# Designing a minibinder for a DUF6888 protein

How can a small helical protein cover a patch of exposed leucines and isoleucines while also satisfying the charges and backbone groups around it? That is the problem posed by this site on a DUF6888 domain-containing protein from Nostocaceae. Burying hydrocarbon is generally favorable, but a polar group taken out of water needs a new partner.

Target sequence: MMYFIPVHTALVFMYPHPNIPTQEQALKFFLVCVDLSNLLLTIELVRLDARTNQIYILASKDIEILIYPNGYVRIL

Starting binder, 76 residues: MTQYQKDIAKLSMRGRRVYLEIRAILSNLKSFDSAEAKERYKIFLKENNEIVKSGSIKKLEELLEKAKKIAEEFLQ

Structure prediction before any mutation:
Amino acid sequence: MMYFIPVHTALVFMYPHPNIPTQEQALKFFLVCVDLSNLLLTIELVRLDARTNQIYILASKDIEILIYPNGYVRIL
Amino acid sequence: MTQYQKDIAKLSMRGRRVYLEIRAILSNLKSFDSAEAKERYKIFLKENNEIVKSGSIKKLEELLEKAKKIAEEFLQ
């Protein structure tokens, strides 16, 4: 598919963009949130780390969860 | 409030963390594309639901150790 971008629009893409999660990360993030809600746990912080593209979740002040770009979920 | 929510509300914070770890392993196991992983997922999900109804943290911790061993088999 050929994509044409006007010059001024191309300059917008030269600035840093926030990372976006992979499709698998987004799916797993939703499923983790459902699990946290069912466990009556609170989400304190959600962050996508620009260096690793890992999703970080802090739940109930002390439960740390990582979601890797391939969708693997790790409880720290 | 569903019966599931009532069962979850009885768990301590330690029990909810153990349950969350089990859910993460189940989620990772479901991602494997094999008939064996899918069958183990179904059996494990049934065991998990029954143990949650019992409210036994000891049984949840035992199930977590079983889940870790199963996950190691698929990650090698």

Every structure and binding effect described here is computed, and none is measured.

The binder has four helices and initially meets the target mostly through helix 2, with some help from helix 1. Each variant is made from the best design so far and compared with it, and a mutation is carried forward only if it is predicted to improve binding.

## L20M

What happens when methionine replaces the binder's L20, in the middle of helix 2? L20M is predicted to be harmless, but brings no gain and is not kept. Leucine lies against target L36, L39 and I75. The more flexible methionine keeps L36 and L39 and trades I75 for D35, while binder L75 meets target Y72. One hydrophobic side chain seems to stand in for the other.

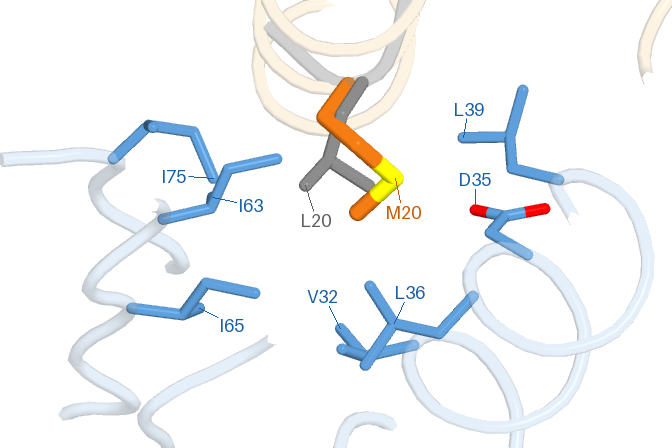
L20M, with the old side chain in gray, the new one in orange and target residues, including D35, L36, L39 and I75, in blue. Dashes in these pictures mark polar contacts in a single prediction; some don't hold up in repeat predictions, and the text doesn't count them.

## F74V

Does shrinking a phenylalanine in binder helix 4 matter? F74V is predicted to improve binding greatly, and this variant becomes the best design so far. Neither residue has a lasting contact with the target, so the contacts do not explain the result. The smaller side chain may change how the binder's helices settle together.

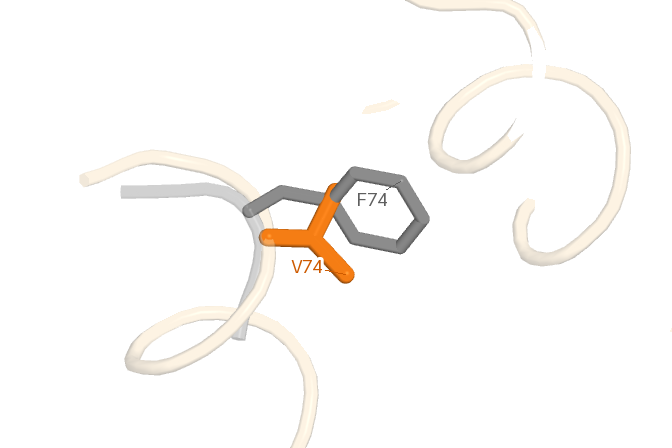
F74V, with no target residue near enough to be drawn.

## E21D

How does the binder fare with a shorter acid at position 21 of helix 2? The E21D variant is expected to be a weaker binder, so glutamate stays. Glutamate rests against target I75, which aspartate hardly reaches. Binder Q5 and I8 also lose their contacts with target N38, and binder S31 loses its hydrogen bond to target K28. Since the charge is unchanged, glutamate's extra methylene probably matters, through its reach or its better fit in a helix.

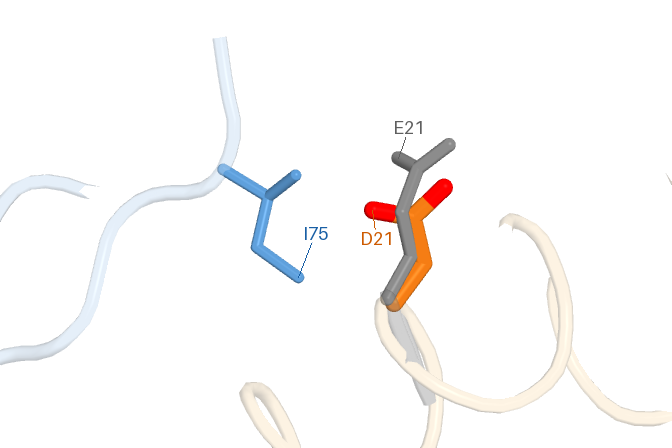
E21D beside target I75.

## S27Y

What if tyrosine replaces the small S27 of binder helix 2? S27Y is predicted to impair binding and is dropped. Serine sits against target K28 and hydrogen-bonds to it, partly through the backbone. Tyrosine still touches K28 but gives up those bonds, instead lying against target L31 and hydrogen-bonding to that residue's backbone and to target D35. The new contacts apparently do not make up for the close polar fit of serine.

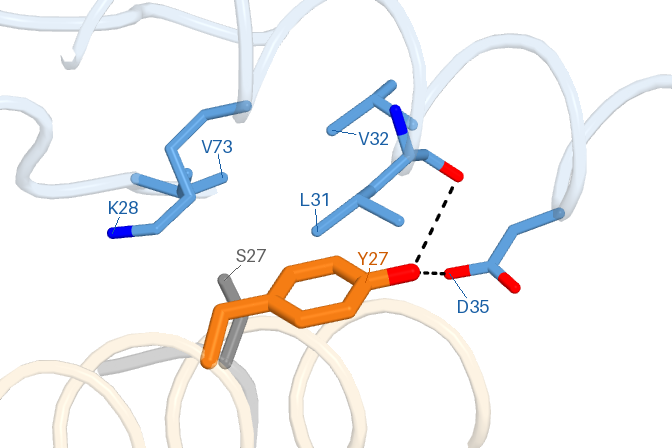
S27Y among target K28, L31, V32, D35 and V73.

## Q3E

Does a negative charge near the start of binder helix 1 change anything? Q3E is predicted to leave binding about the same, and glutamine is retained. Neither side chain engages the target steadily. Elsewhere, binder I8 shifts from target N38 to L40, binder Q5 loses its hydrogen bond to N38, and binder S27 loses its backbone hydrogen bond to target K28. Together these changes appear to cost little.

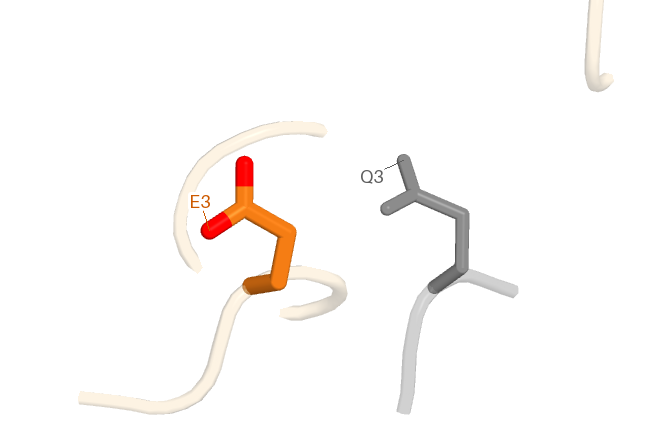
Q3E, with the old binder laid onto the new pose and no target residue close enough to show.

## S56D

What does aspartate do in place of S56, in a binder loop? S56D is predicted to be harmless and is not carried forward. Both residues suit loops, and neither holds a contact with the target, so the added charge has no evident partner there.

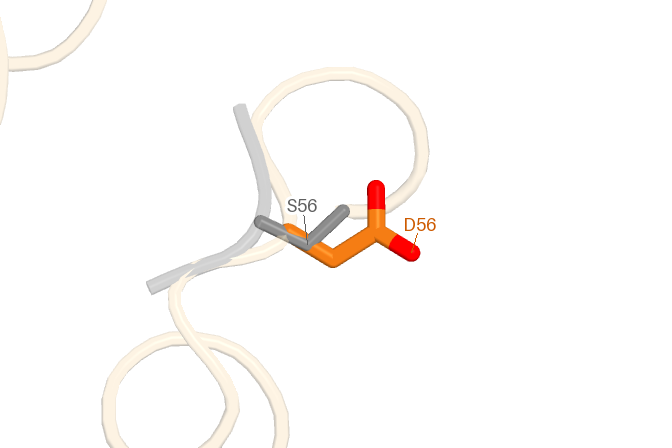
S56D, with no target residue within drawing distance.

## Y19V

How does valine compare with tyrosine at position 19 of binder helix 2? With Y19V the design is expected to be a stronger binder, and the mutation joins F74V in the best design so far. Both side chains touch target L39, but their neighbors rearrange. Binder R16 leaves L39, giving up a hydrogen bond to its backbone, and settles against target L41. Binder Q5 gains contact with target L40, while binder I8 leaves target N38. Compact valine may cover L39 while letting nearby residues fit better against the target's loop.

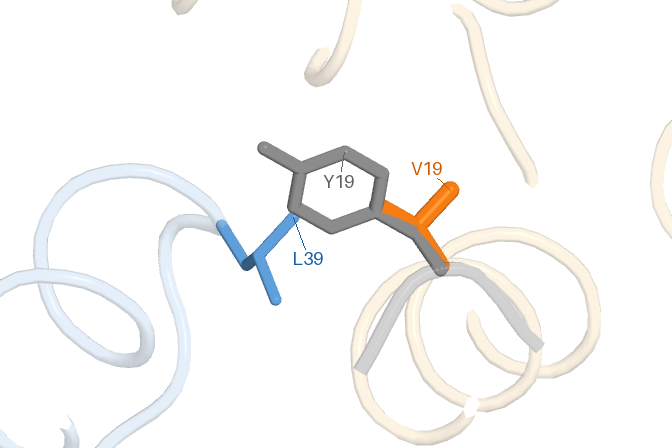
Y19V beside target L39.

## N28Y

What follows from putting an aromatic ring at binder position 28, late in helix 2? N28Y is predicted to be neutral for binding, so asparagine remains. Asparagine lies against target Y72 and hydrogen-bonds to the backbone of target V73, in a strand. Tyrosine keeps only the Y72 contact, and the hydrogen bond from binder S31 to target K28 also disappears. Neither bond seems essential.

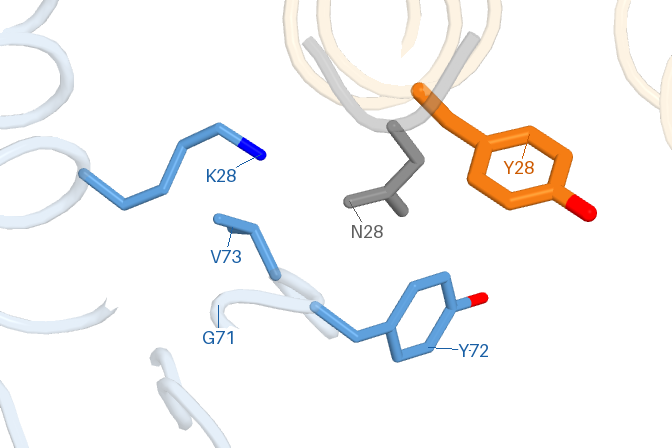
N28Y with target K28, G71, Y72 and V73.

## N28M

And if the same binder position takes a flexible methionine? N28M is predicted to be harmless too, and is set aside. Methionine has no persistent target contact, so the links to Y72 and V73 both go, as does binder S31's bond to target K28. Binder L20 gains contact with target I65. That may compensate, or position 28 may simply contribute little.

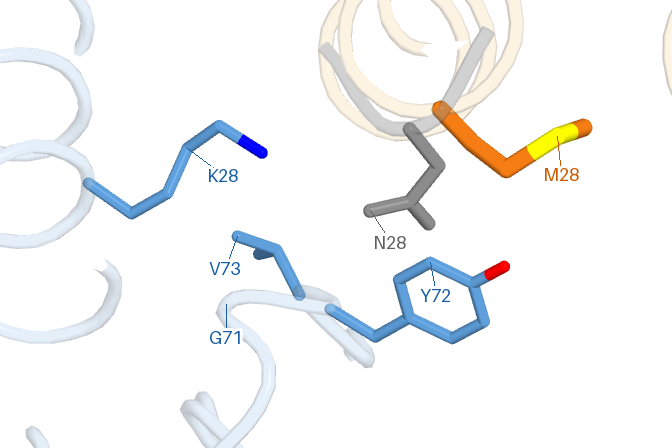
N28M near target K28, G71, Y72 and V73.

## N48L

Does exchanging a polar residue for a hydrophobic one in binder helix 3 have an effect? Predicted binding is about the same with N48L, which is not adopted. Leucine generally favors helices more than asparagine does, but neither makes a steady contact with the target from this position.

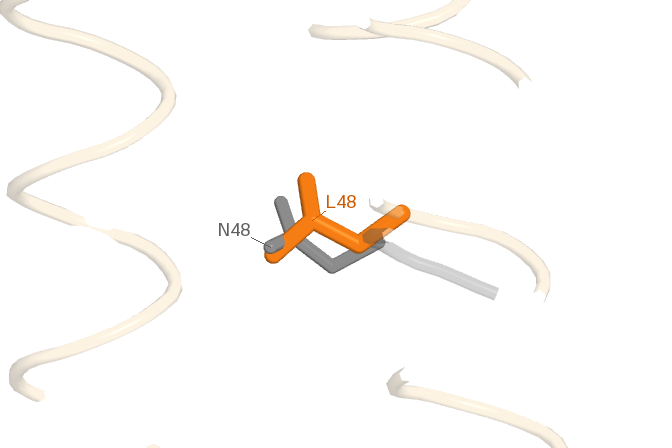
N48L, with no target residue close enough to appear.

## R16E

What comes of reversing the charge at position 16 of binder helix 2? R16E is predicted to be very harmful, and arginine stays. Arginine rests on target L41, while glutamate touches both L39 and L41. Binder M13 loses its own contact with L41, and binder L20 gains one with target I63.

These shifts alone hardly explain so large an effect. A plausible reason is electrostatic: arginine can donate hydrogen bonds to backbone carbonyls near the end of the target's helix, whereas glutamate would repel them and is costly to bury against leucines.

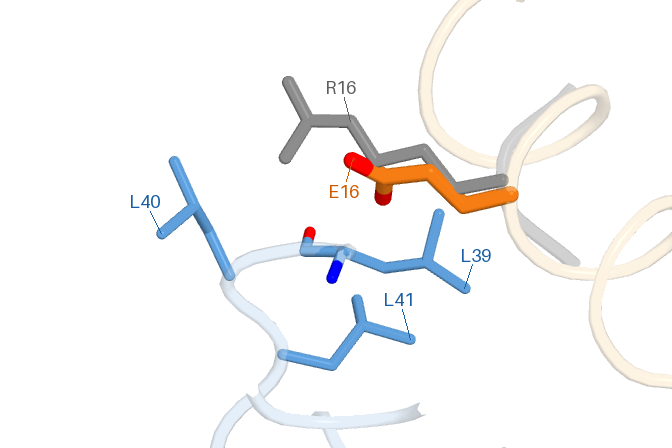
R16E alongside target L39, L40 and L41.

## L20Y

How does the hydrophobic patch respond to tyrosine at binder position 20? The L20Y variant is expected to be about as strong a binder, so leucine is retained. Tyrosine preserves the contacts with target L36, L39 and I75 and adds D35 and I65. Binder R17 exchanges its hydrogen bond to the backbone of target L76 for a salt bridge with target D62. Target V73 lies against binder N28 instead of A24, and binder Y4 reaches target L39. The interface seems to make room for the ring with no net benefit.

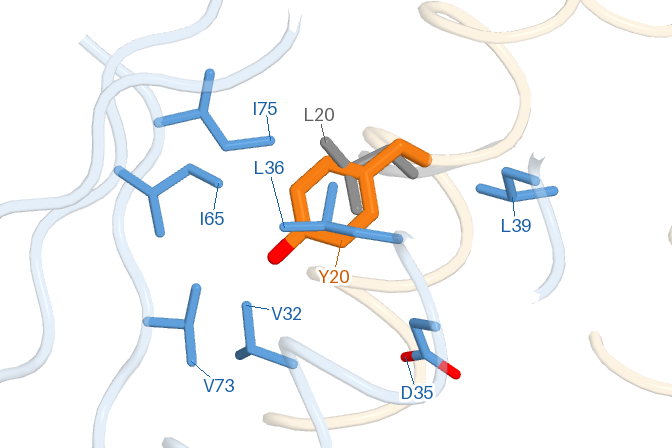
L20Y among target residues including D35, L36, L39, I65 and I75.

## N28L

What about leucine, close to asparagine in size but nonpolar, at binder position 28? N28L is predicted to neither improve nor impair binding and is not kept. Leucine only grazes target Y72, and its side chain cannot hydrogen-bond to the V73 backbone. As with methionine, binder L20 gains target I65 and binder S31 loses target K28. The similar results for tyrosine, methionine and leucine suggest a permissive position.

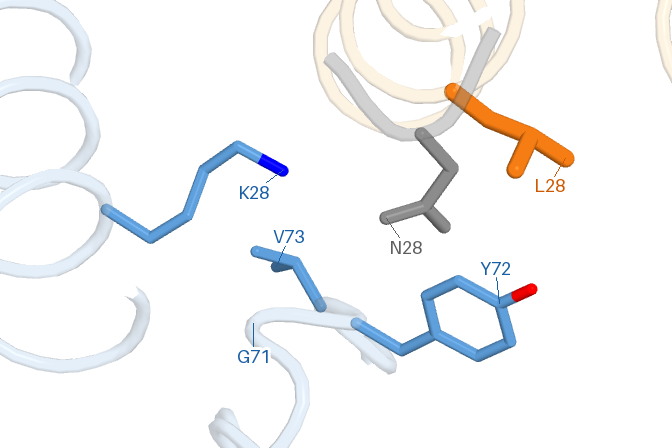
N28L next to target K28, G71, Y72 and V73.

## L20G

What happens with no side chain at binder position 20? L20G is predicted to impair binding, so leucine stays. Where leucine covers target L36, L39 and I75, glycine only brushes L39 and I75. Since methionine and tyrosine are both tolerated, the likely requirement is enough nonpolar bulk to cover the patch. Glycine may also loosen helix 2.

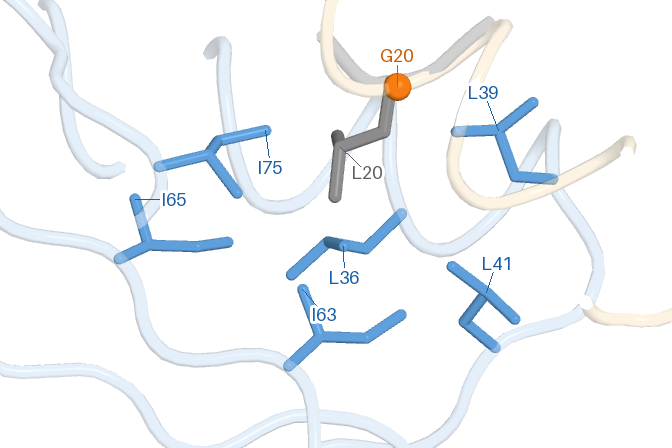
L20G facing target L36, L39, L41, I63, I65 and I75.

## V19F

How does a ring without tyrosine's hydroxyl fare at binder position 19? The V19F variant is expected to be a weaker binder, and valine is kept. Phenylalanine touches target L39, as valine does. However, binder R16 returns from target L41 to L39 and its backbone, and binder Q5 loses target L40. This resembles the arrangement with tyrosine, suggesting that the drawback of both aromatic residues is the bulk of the ring.

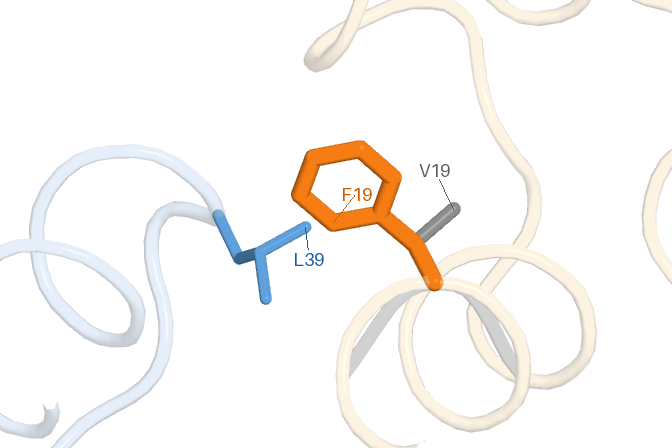
V19F beside target L39.

## A35E

Does it matter if A35, in binder helix 3, becomes glutamate? A35E is predicted to be harmless, and the best design so far is unchanged. Neither residue has a lasting target contact, and the added charge can probably remain in water.

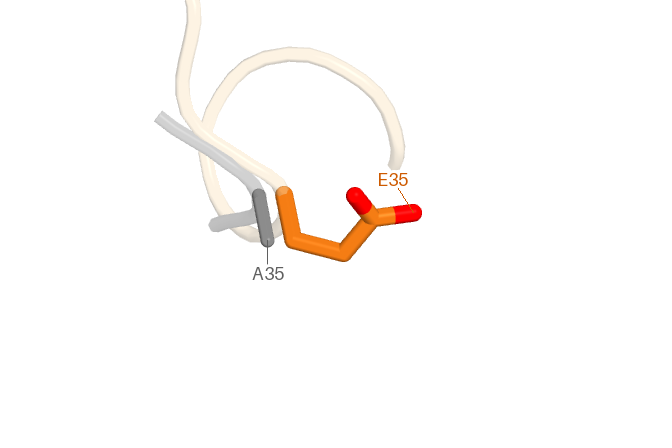
A35E, with no target residue in drawing range.

## I70V

What is the effect of trimming one carbon from I70, in binder helix 4? I70V is predicted to be helpful and is carried forward. Neither isoleucine nor valine touches the target steadily, so the contacts offer no explanation. The position is about one helical turn from binder V74, and the two mutations may both adjust packing within the binder.

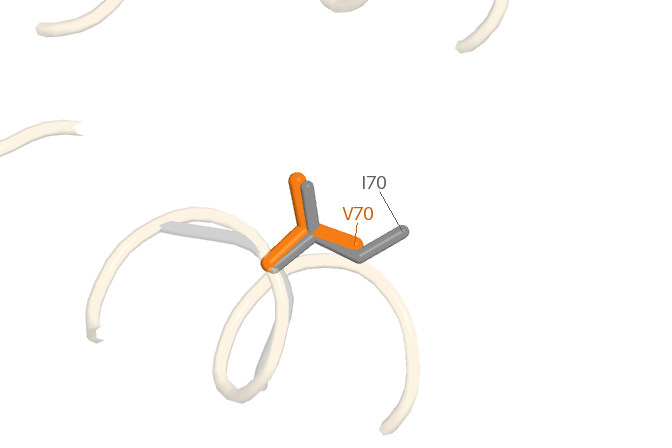
I70V, with no target residue near enough to show.

## The final design: Y19V/I70V/F74V

The best design overall has this sequence: MTQYQKDIAKLSMRGRRVVLEIRAILSNLKSFDSAEAKERYKIFLKENNEIVKSGSIKKLEELLEKAKKVAEEVLQ

It is expected to be a much stronger binder than the starting design, and its interface is predicted with confidence.

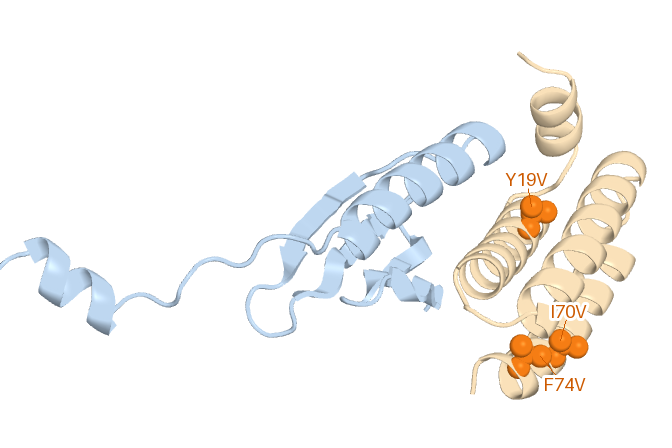
The whole final complex, with the target in pale blue, the binder in pale orange and the side chains of Y19V/I70V/F74V as orange spheres.

## What this target wants from a binder

The predictions favor a helix with a nonpolar center laid across the target's hydrophobic patch. Binder L20 covers target L36, L39, I63 and I75, and binder A24 lies against V73 and I75. Position 20 needs bulk: leucine, methionine and tyrosine serve about equally, while glycine is best avoided. Binder position 19 does better with compact valine than with an aromatic ring, and position 21 with glutamate, which reaches target I75, than with aspartate.

At the edges, the predictions favor arginine at binder position 16, beside target L41, and strongly disfavor glutamate there. They prefer a small hydrogen-bonding serine to tyrosine at binder position 27, beside target K28. Binder position 28 accepts varied side chains.

Other modelled contacts complete the interface, though no variant tests them directly. Binder R23 forms a salt bridge with target D35, binder R17 bonds to the backbone of target L76, and binder Y4, Q5, I8 and M13 cover the target from N38 to L41.

Away from the interface, the predictions favor valine over the larger starting residues at binder positions 70 and 74, possibly because of how the rest of the binder supports its binding helix.